Q: The target is a PemK/MazF family toxin of a type II toxin-antitoxin system, from Agaricineae: MSYQYFNEGDIMKAKPKHFIPRPEGAGNVGQHPVIILTSPDPNGYVLVAPMSHNHPDGTPTRRASRYGLPVDPVKGESQVNVGHPKVIHQDNLRPNKPHAAMRYQDYLALKTDIFQHVPRQTW

The starting binder is a nanobody: QLQLVESGGGLVQAGGSLRLSCTASGSTFVMGWFRQGPGKEREFVAYIFGSGSFTYYADSVKGRFTISRDNAKNTLYLQMNSLKSEDTAVYYCAAISASSLGELVWGKGTRVTVSS

In silico complex, binder last:
């Protein structure tokens, strides 16, 4: 029997080179936090919201504090990518240490922001 | 490429009910409804995540509209009750495609007109 090692709202780690679509310059980028938005589909793919201090110009983001997420005292506040959620295969997700997850109300707010701000590619 | 086809729009009197449908040609991570009324910006109505575990509604439709999906038919529904003239809009189905690995897709829309 297979275990799913993560749930929606969990904060995991992933390297951007594994995102679909793959970002430019991602080959040299280390692991970043990602928020799990869905359970895996039948082929093992998961929708995630990456967190980073830098996102491509024009990416709609929200400050981590909007969702009750901690601020790094050295690096400052990261931004959650609400405009361009990414797809990644579950085999490329790594656990956060220590385990981290969003509070339920904050996770609901995040999902609302993401769906309302998903990029418009063809309108 | 994922395609979304809405149906069920029409003319209805205030206080009435209407059910919209949206059939997807493939699997999705998220599905939802948006609407655009005359002279207004497109606005969020409701969404449903995954196989139906999370639903969320705009305040303006809470208690009157119900979003649901039939996973066997790949079909999203919006049951609209107690309709008001301000619900007049083109209603759009939207989805984040699983089969196209996260592509955002919109339907062409279905028109709902609520008469007084």

What is the site like?

A: On the target, it combines a helical stretch including L108, K111 and F115, strand residues Y45, L47 and V87, and loops carrying I20, T38 and H84. Numbering runs sequentially along each chain, with no antibody scheme. All structures and effects on binding here are computed predictions, not measurements.

Q: The first round is L101E. The starting binder has no reliable pose, so L101 has no assignable contacts. What does this replacement do to affinity?

A: Lowers it, by prediction. The pose remains uncertain with glutamate, so contacts cannot explain the decline. The start stays as the baseline, the design against which the next replacement is judged.

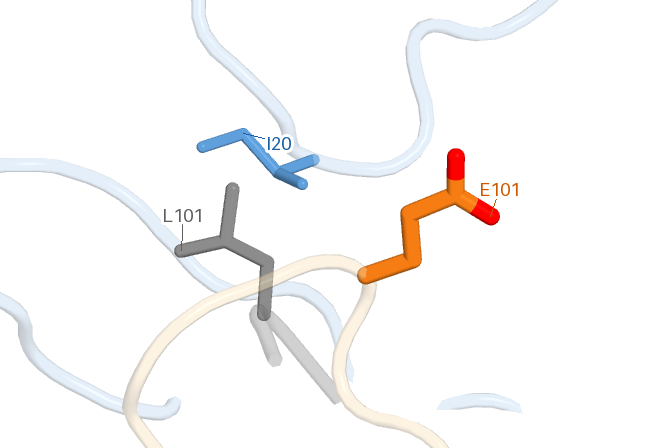
L101E near target I20, with the old binder laid onto the new pose, the old side chain gray, the new one orange and target residues blue. Only one of the repeated predictions is pictured each time, with dashes for its possible hydrogen bonds; only those that persist from model to model count as bonds in the text.

Q: Binder G102 also lacks dependable contacts. Tell me if G102A compromises binding.

A: Yes, predicted binding is compromised. Alanine adds only a methyl group, but with the binder still unplaced, what that group meets is unknown. G102 stays.

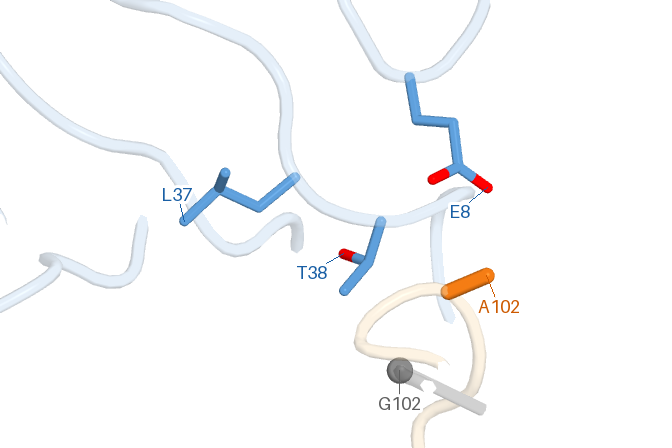
G102A with target E8, L37 and T38, the old binder laid onto the new pose.

Q: Back at binder L101, still without known partners, should I expect L101P to boost binding?

A: No, expect a decline. Proline restricts the backbone, though there is no trustworthy pose to show whether that is the cause. The baseline is unchanged.

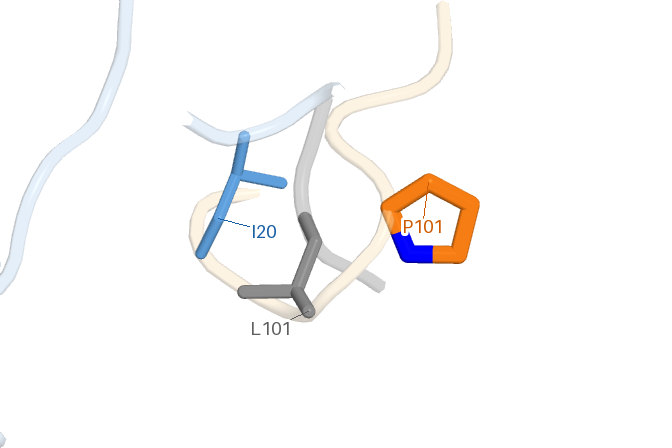
L101P near target I20, the old binder superimposed on the new pose.

Q: L101G removes that same leucine side chain altogether. Briefly: L101G and binding?

A: Improves it greatly, in the prediction. The binder now takes a definite pose, with G101 just grazing target I20, P21, P85 and V87. Glycine needs little room and allows backbone angles that other residues disfavor, and either property may let this loop settle against the target. L101G enters the baseline.

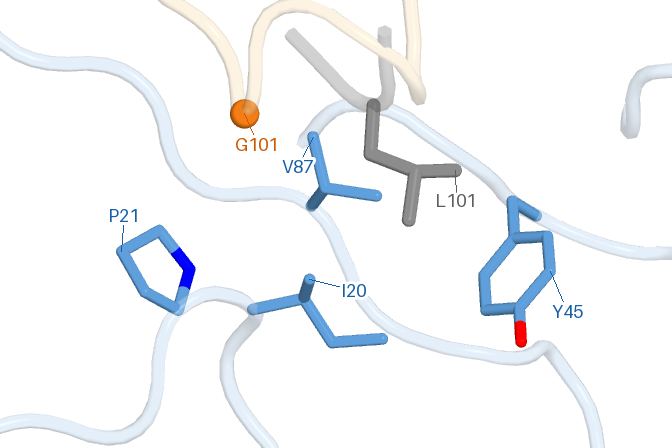
L101G among target I20, P21, Y45 and V87.

Q: Binder F54 now rests against target L108 and K111, while G101 makes those light contacts. What does F54Y+G101P do to affinity?

A: Lowers predicted affinity sharply, and the pose becomes unreliable. Losing glycine's flexibility is a plausible cause, but this round cannot separate that from the added hydroxyl at 54. Neither replacement is kept.

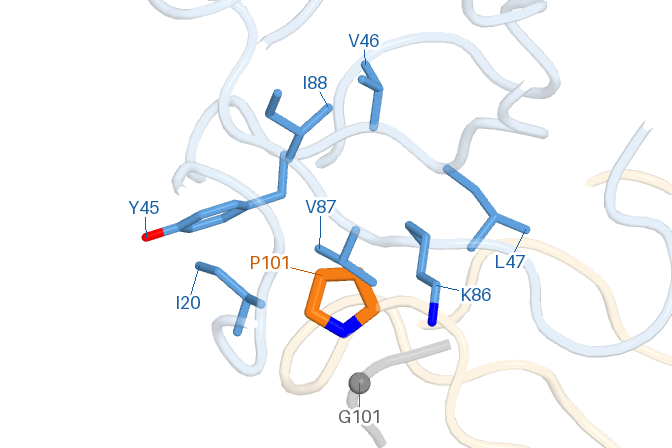
G101P near target I20, Y45, L47 and V87, the variant laid onto the earlier pose.

Q: Binder A98 lies against target Y45, and F54 against target L108 and K111. Tell me if F54S+A98S compromises binding.

A: Yes, modelled binding is severely compromised, and neither serine can be placed with confidence. Both put a polar group where a nonpolar one met the target, so either could contribute. The baseline stands.

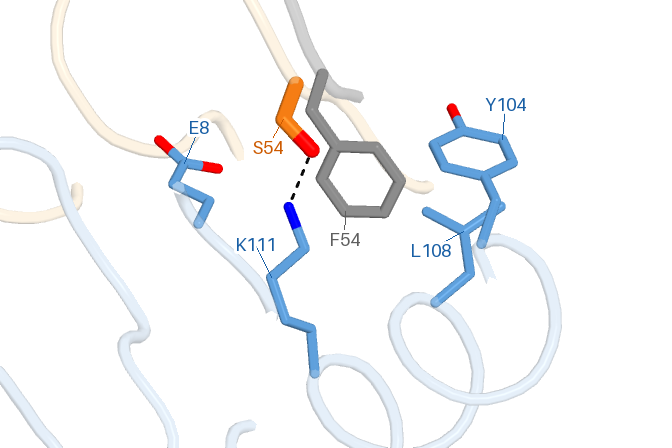
F54S with target E8, Y104, L108 and K111.

Q: Binder G101 skims target I20, P21, P85 and V87. Should I expect G101D to boost binding?

A: No, expect a steep decline, with no dependable pose. A carboxylate is a poor match for those nonpolar neighbors. Yet uncharged leucine and proline also fare poorly here, which suggests that size or backbone freedom matters beyond charge. G101 stays.

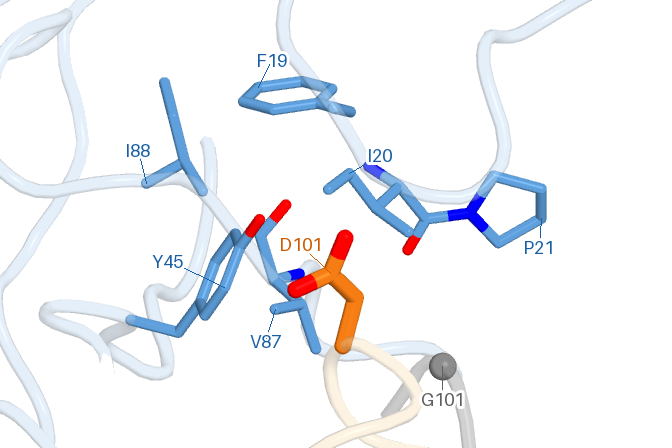
G101D near target I20, P21, Y45 and V87, the variant laid onto the earlier pose.

Q: Next door, binder G102 lightly contacts target L47, P85 and V87. Briefly: G102V and binding?

A: Impairs it, as computed. V102 only brushes target P21 and P85. Binder F29 gains contact with target V87, but binder I96 leaves target L47 and binder L104 leaves target F115. The branched side chain probably shifts the loop at its neighbors' expense, and it is not kept.

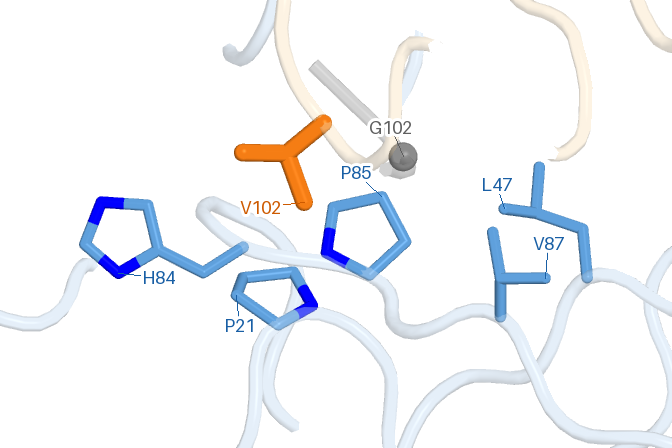
G102V among target P21, L47, H84, P85 and V87.

Q: Binder F29 nestles against target T38, D41, Y45, V46 and L47, and F54 against target L108 and K111. What does F29S+F54M do to affinity?

A: Lowers it heavily, by prediction, leaving no credible pose. Aromatic rings offer broad, rigid packing surfaces, and removing both may undermine separate parts of the interface. Their individual shares are unknown, and both phenylalanines remain.

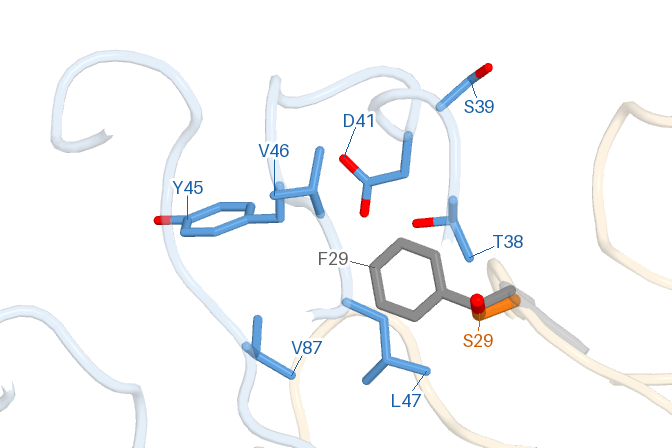
F29S with target T38, D41, Y45, V46 and L47, the variant laid onto the earlier pose.

Q: Take binder F54 alone, with its contacts to target L108 and K111. Tell me if F54S compromises binding.

A: Yes, predicted binding is badly compromised. S54 hydrogen-bonds to target K111, but the ring's packing is gone. Binder F34, F49 and Y56 also lose their contacts with target W123, T38 and T112, respectively. The ring likely steadies the binder against the leucine and the lysine's hydrocarbon stem, which a hydrogen bond does not make up for. F54 stays.

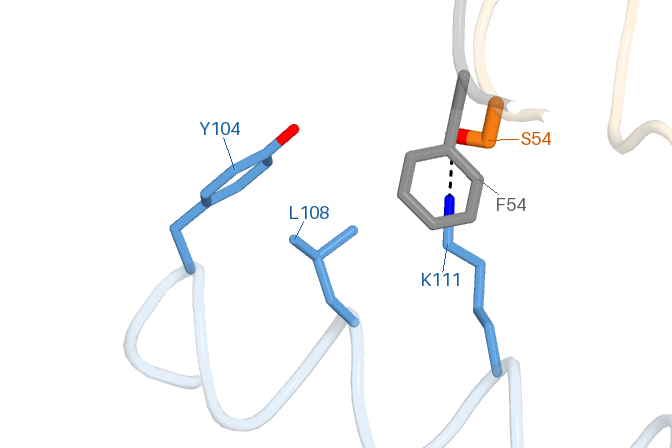
F54S beside target Y104, L108 and K111.

Q: Binder F49 sits against target T38 and K111, and binder E103 against target H84. Should I expect F49W+E103S to boost binding?

A: Yes, a boost is predicted. W49 keeps contact with target K111 and hydrogen-bonds to the backbone of target L37, while S103 hydrogen-bonds to target H84. Binder Y47 gives up its bond to the backbone of target K111. Tryptophan offers a ring NH that phenylalanine lacks, and a short hydroxyl may suit the histidine better than a long glutamate. Neither can be credited alone, and both join the baseline.

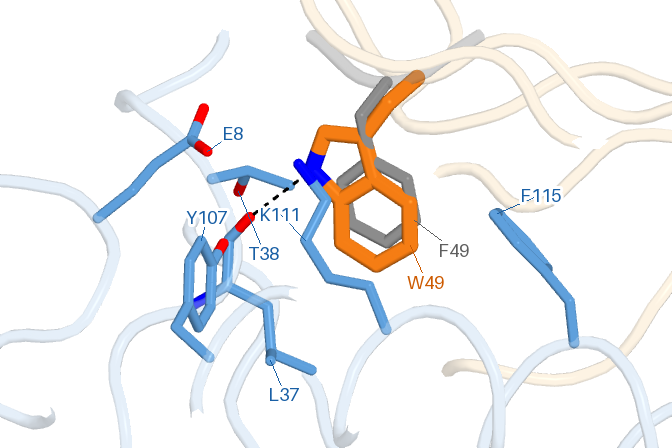
F49W with target L37, T38, Y107, K111 and F115.

Q: In this baseline, the backbone of binder G101 hydrogen-bonds to target H84. Briefly: G101P and binding?

A: Impairs it severely, in the model. P101 packs against target I20, P21 and V87, but target H84 loses its bonds to both that backbone and binder S103. Proline's rigid ring, which also removes the backbone NH, probably prevents the loop shape those bonds need. Glycine is retained.

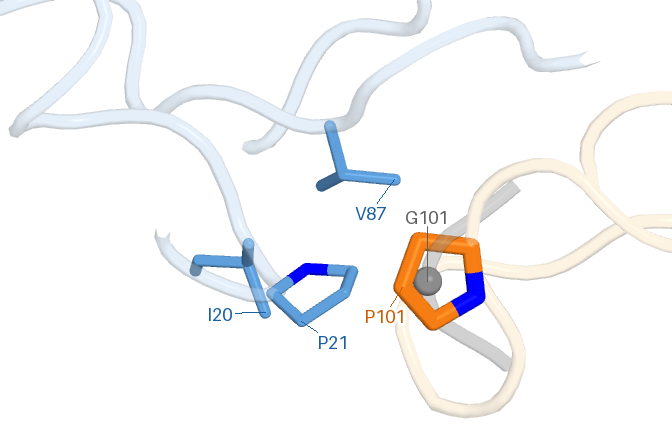
G101P beside target I20, P21 and V87.

Q: Binder G102 now grazes target L47, H84, P85, V87 and V118. What does G102P do to affinity?

A: Lowers computed affinity a great deal. P102 presses against target P21 and P85, while binder G101 and S103 both lose their hydrogen bonds to target H84. As with valine, a residue larger and less flexible than glycine seems to disturb the surrounding loop. The baseline holds.

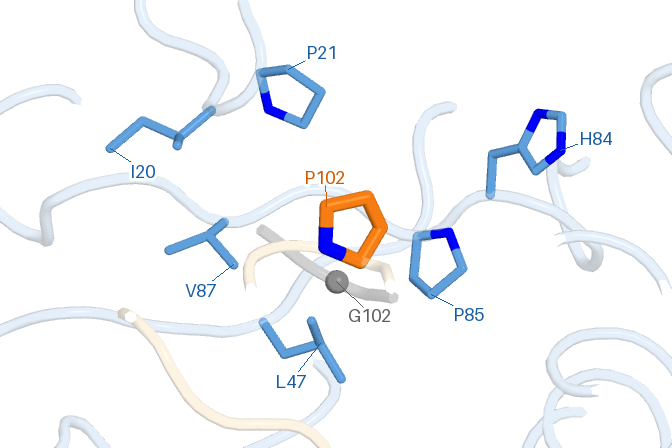
G102P among target P21, L47, H84, P85 and V87.

Q: Binder A98 still meets target Y45. Tell me if A98M compromises binding.

A: Yes, binding is predicted to suffer. M98 contacts the same tyrosine and finds no new partner, while binder F29 loses touch with target D41. A methyl group may be all that fits comfortably here, so A98 carries on.

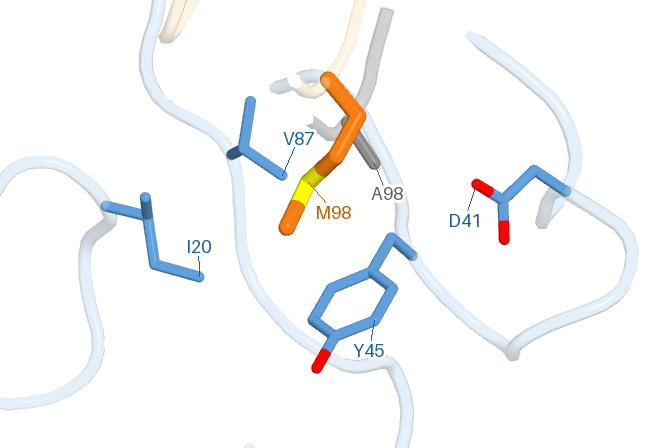
A98M with target I20, D41, Y45 and V87.

Q: Binder L104 leans on target V118 and P119. Should I expect L104K to boost binding?

A: Yes, expect a boost. K104 hydrogen-bonds to the backbone of target I114, F115 and H117 and lies along target F115. Binder A94 also gains contact with that phenylalanine, while binder F34 loses target P119. Backbone carbonyls at the end of a helix are good partners for an ammonium group, and lysine appears to reach them while still packing through its stem. L104K joins the baseline.

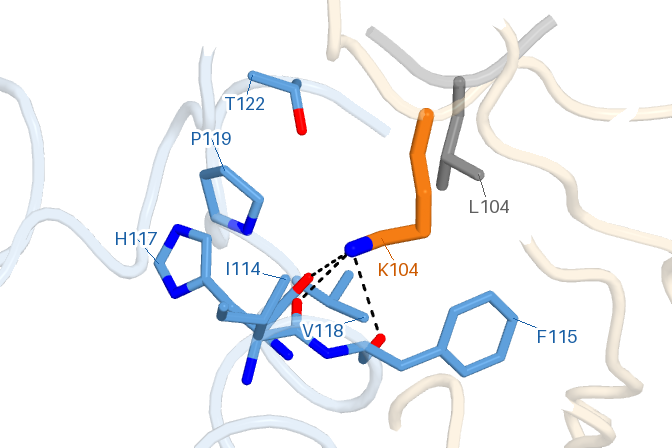
L104K with target I114, F115, H117, V118 and P119.

Q: A98F puts a ring where the binder's alanine touches target Y45. Briefly: A98F and binding?

A: Impairs it, by prediction. F98 reaches target I20 and V87 as well as Y45, and binder F29 again loses target D41. Together with methionine, this suggests that bulk at 98 crowds the fit even when it adds contacts. Alanine stays.

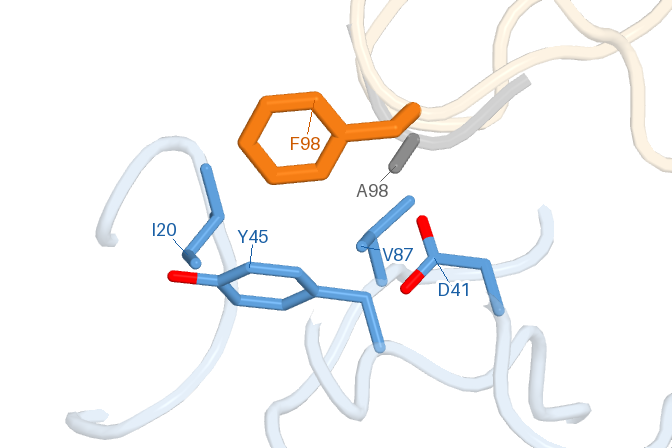
A98F among target I20, D41, Y45 and V87.

Q: Binder M31 only brushes target F115, and binder Y56 rests on target T112. What does M31V+Y56W do to affinity?

A: Nothing meaningful; predicted affinity holds steady. V31 still skims target F115, and W56 lies against target L108 instead. Binder F29 loses target D41 and binder A94 loses target F115, so those contacts may be dispensable, or their loss may be offset. The pair is not carried forward.

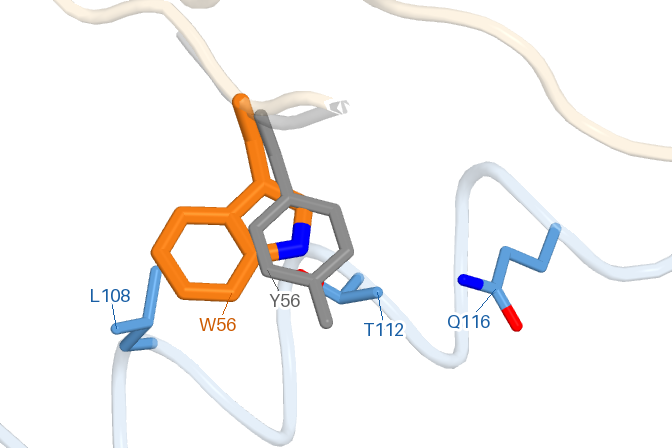
Y56W beside target L108, T112 and Q116.

Q: Binder K104 bonds to the backbone of target I114, F115 and H117 and packs along F115. Tell me if K104Y compromises binding.

A: Yes, modelled binding is compromised. The tyrosine packs against target F115 and V118 but hydrogen-bonds only to the backbone of F115, and binder A94 loses its contact there. Like leucine, it supplies packing without a charged tip to engage neighboring carbonyls together, which probably explains lysine's advantage. K104 remains.

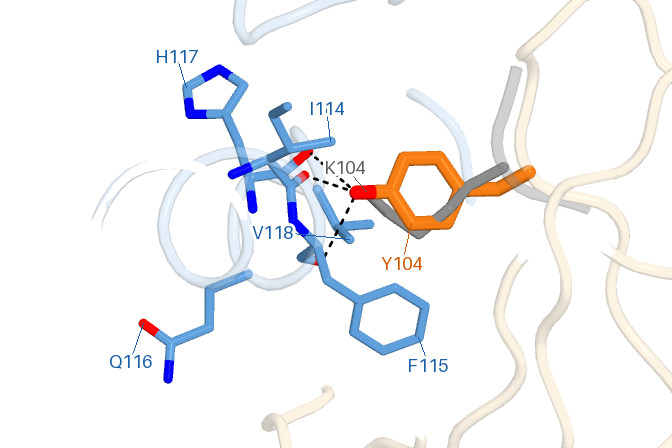
K104Y with target I114, F115, Q116, H117 and V118.

Q: Binder F54 lies against target Y104, L108 and K111, while binder G102 grazes target L47, H84, P85 and V87. Should I expect F54V+G102M to boost binding?

A: No, expect a large decline, and the binder can no longer be placed reliably. That agrees with the earlier costs of removing the ring at 54 and enlarging 102, though this round cannot divide the blame. Neither is kept.

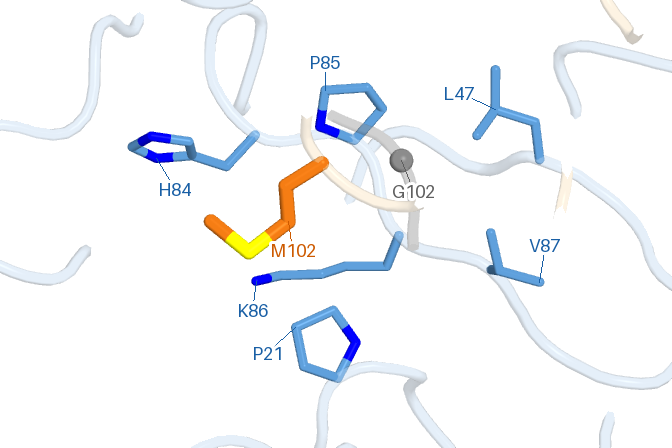
G102M with target P21, L47, H84, P85 and V87.

Q: Which design ranks best overall?

A: The one carrying F49W+L101G+E103S+L104K. Its predicted binding is far better than the start's, and its interface is modelled with confidence: QLQLVESGGGLVQAGGSLRLSCTASGSTFVMGWFRQGPGKEREFVAYIWGSGSFTYYADSVKGRFTISRDNAKNTLYLQMNSLKSEDTAVYYCAAISASSGGSKVWGKGTRVTVSS

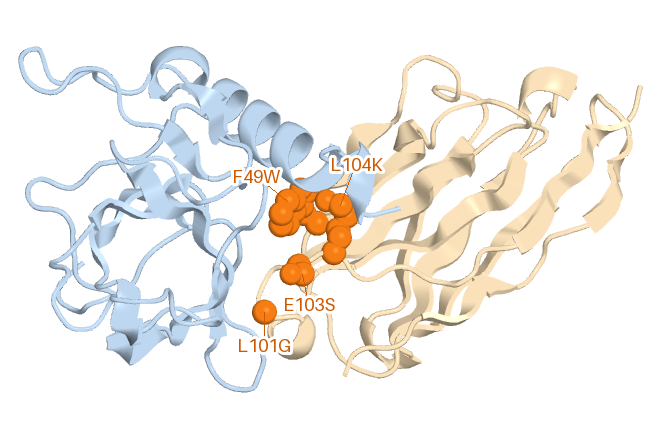
The whole final complex, with the target pale blue, the binder pale orange and the side chains that differ from the start as orange spheres.

Q: What does this target want from a binder?

A: The predictions favor aromatic packing across the site. Binder F54 lies on target Y104, L108 and K111, binder W49 on target T38, L47 and K111, and binder F29 on the patch around target Y45. Only F54 is tested by a lone replacement. Binder V30, F34, F44 and Y47 gather around target F115, and binder W106 meets target V118 and W123, though these positions are never varied.

They also favor a compact, flexible binder loop: alanine at 98 against target Y45, and glycine at 101 and 102, with the G101 backbone and S103 hydrogen-bonding to target H84. The support for S103 is shared with W49. At binder position 104, they prefer lysine reaching the target backbone at the helix end over leucine or tyrosine.

They disfavor bulk at 98, any of the tested alternatives to glycine at 101 or 102, and a small polar residue at 54. Extra packing in the loop is not predicted to pay when it comes at the cost of the hydrogen bonds to target H84.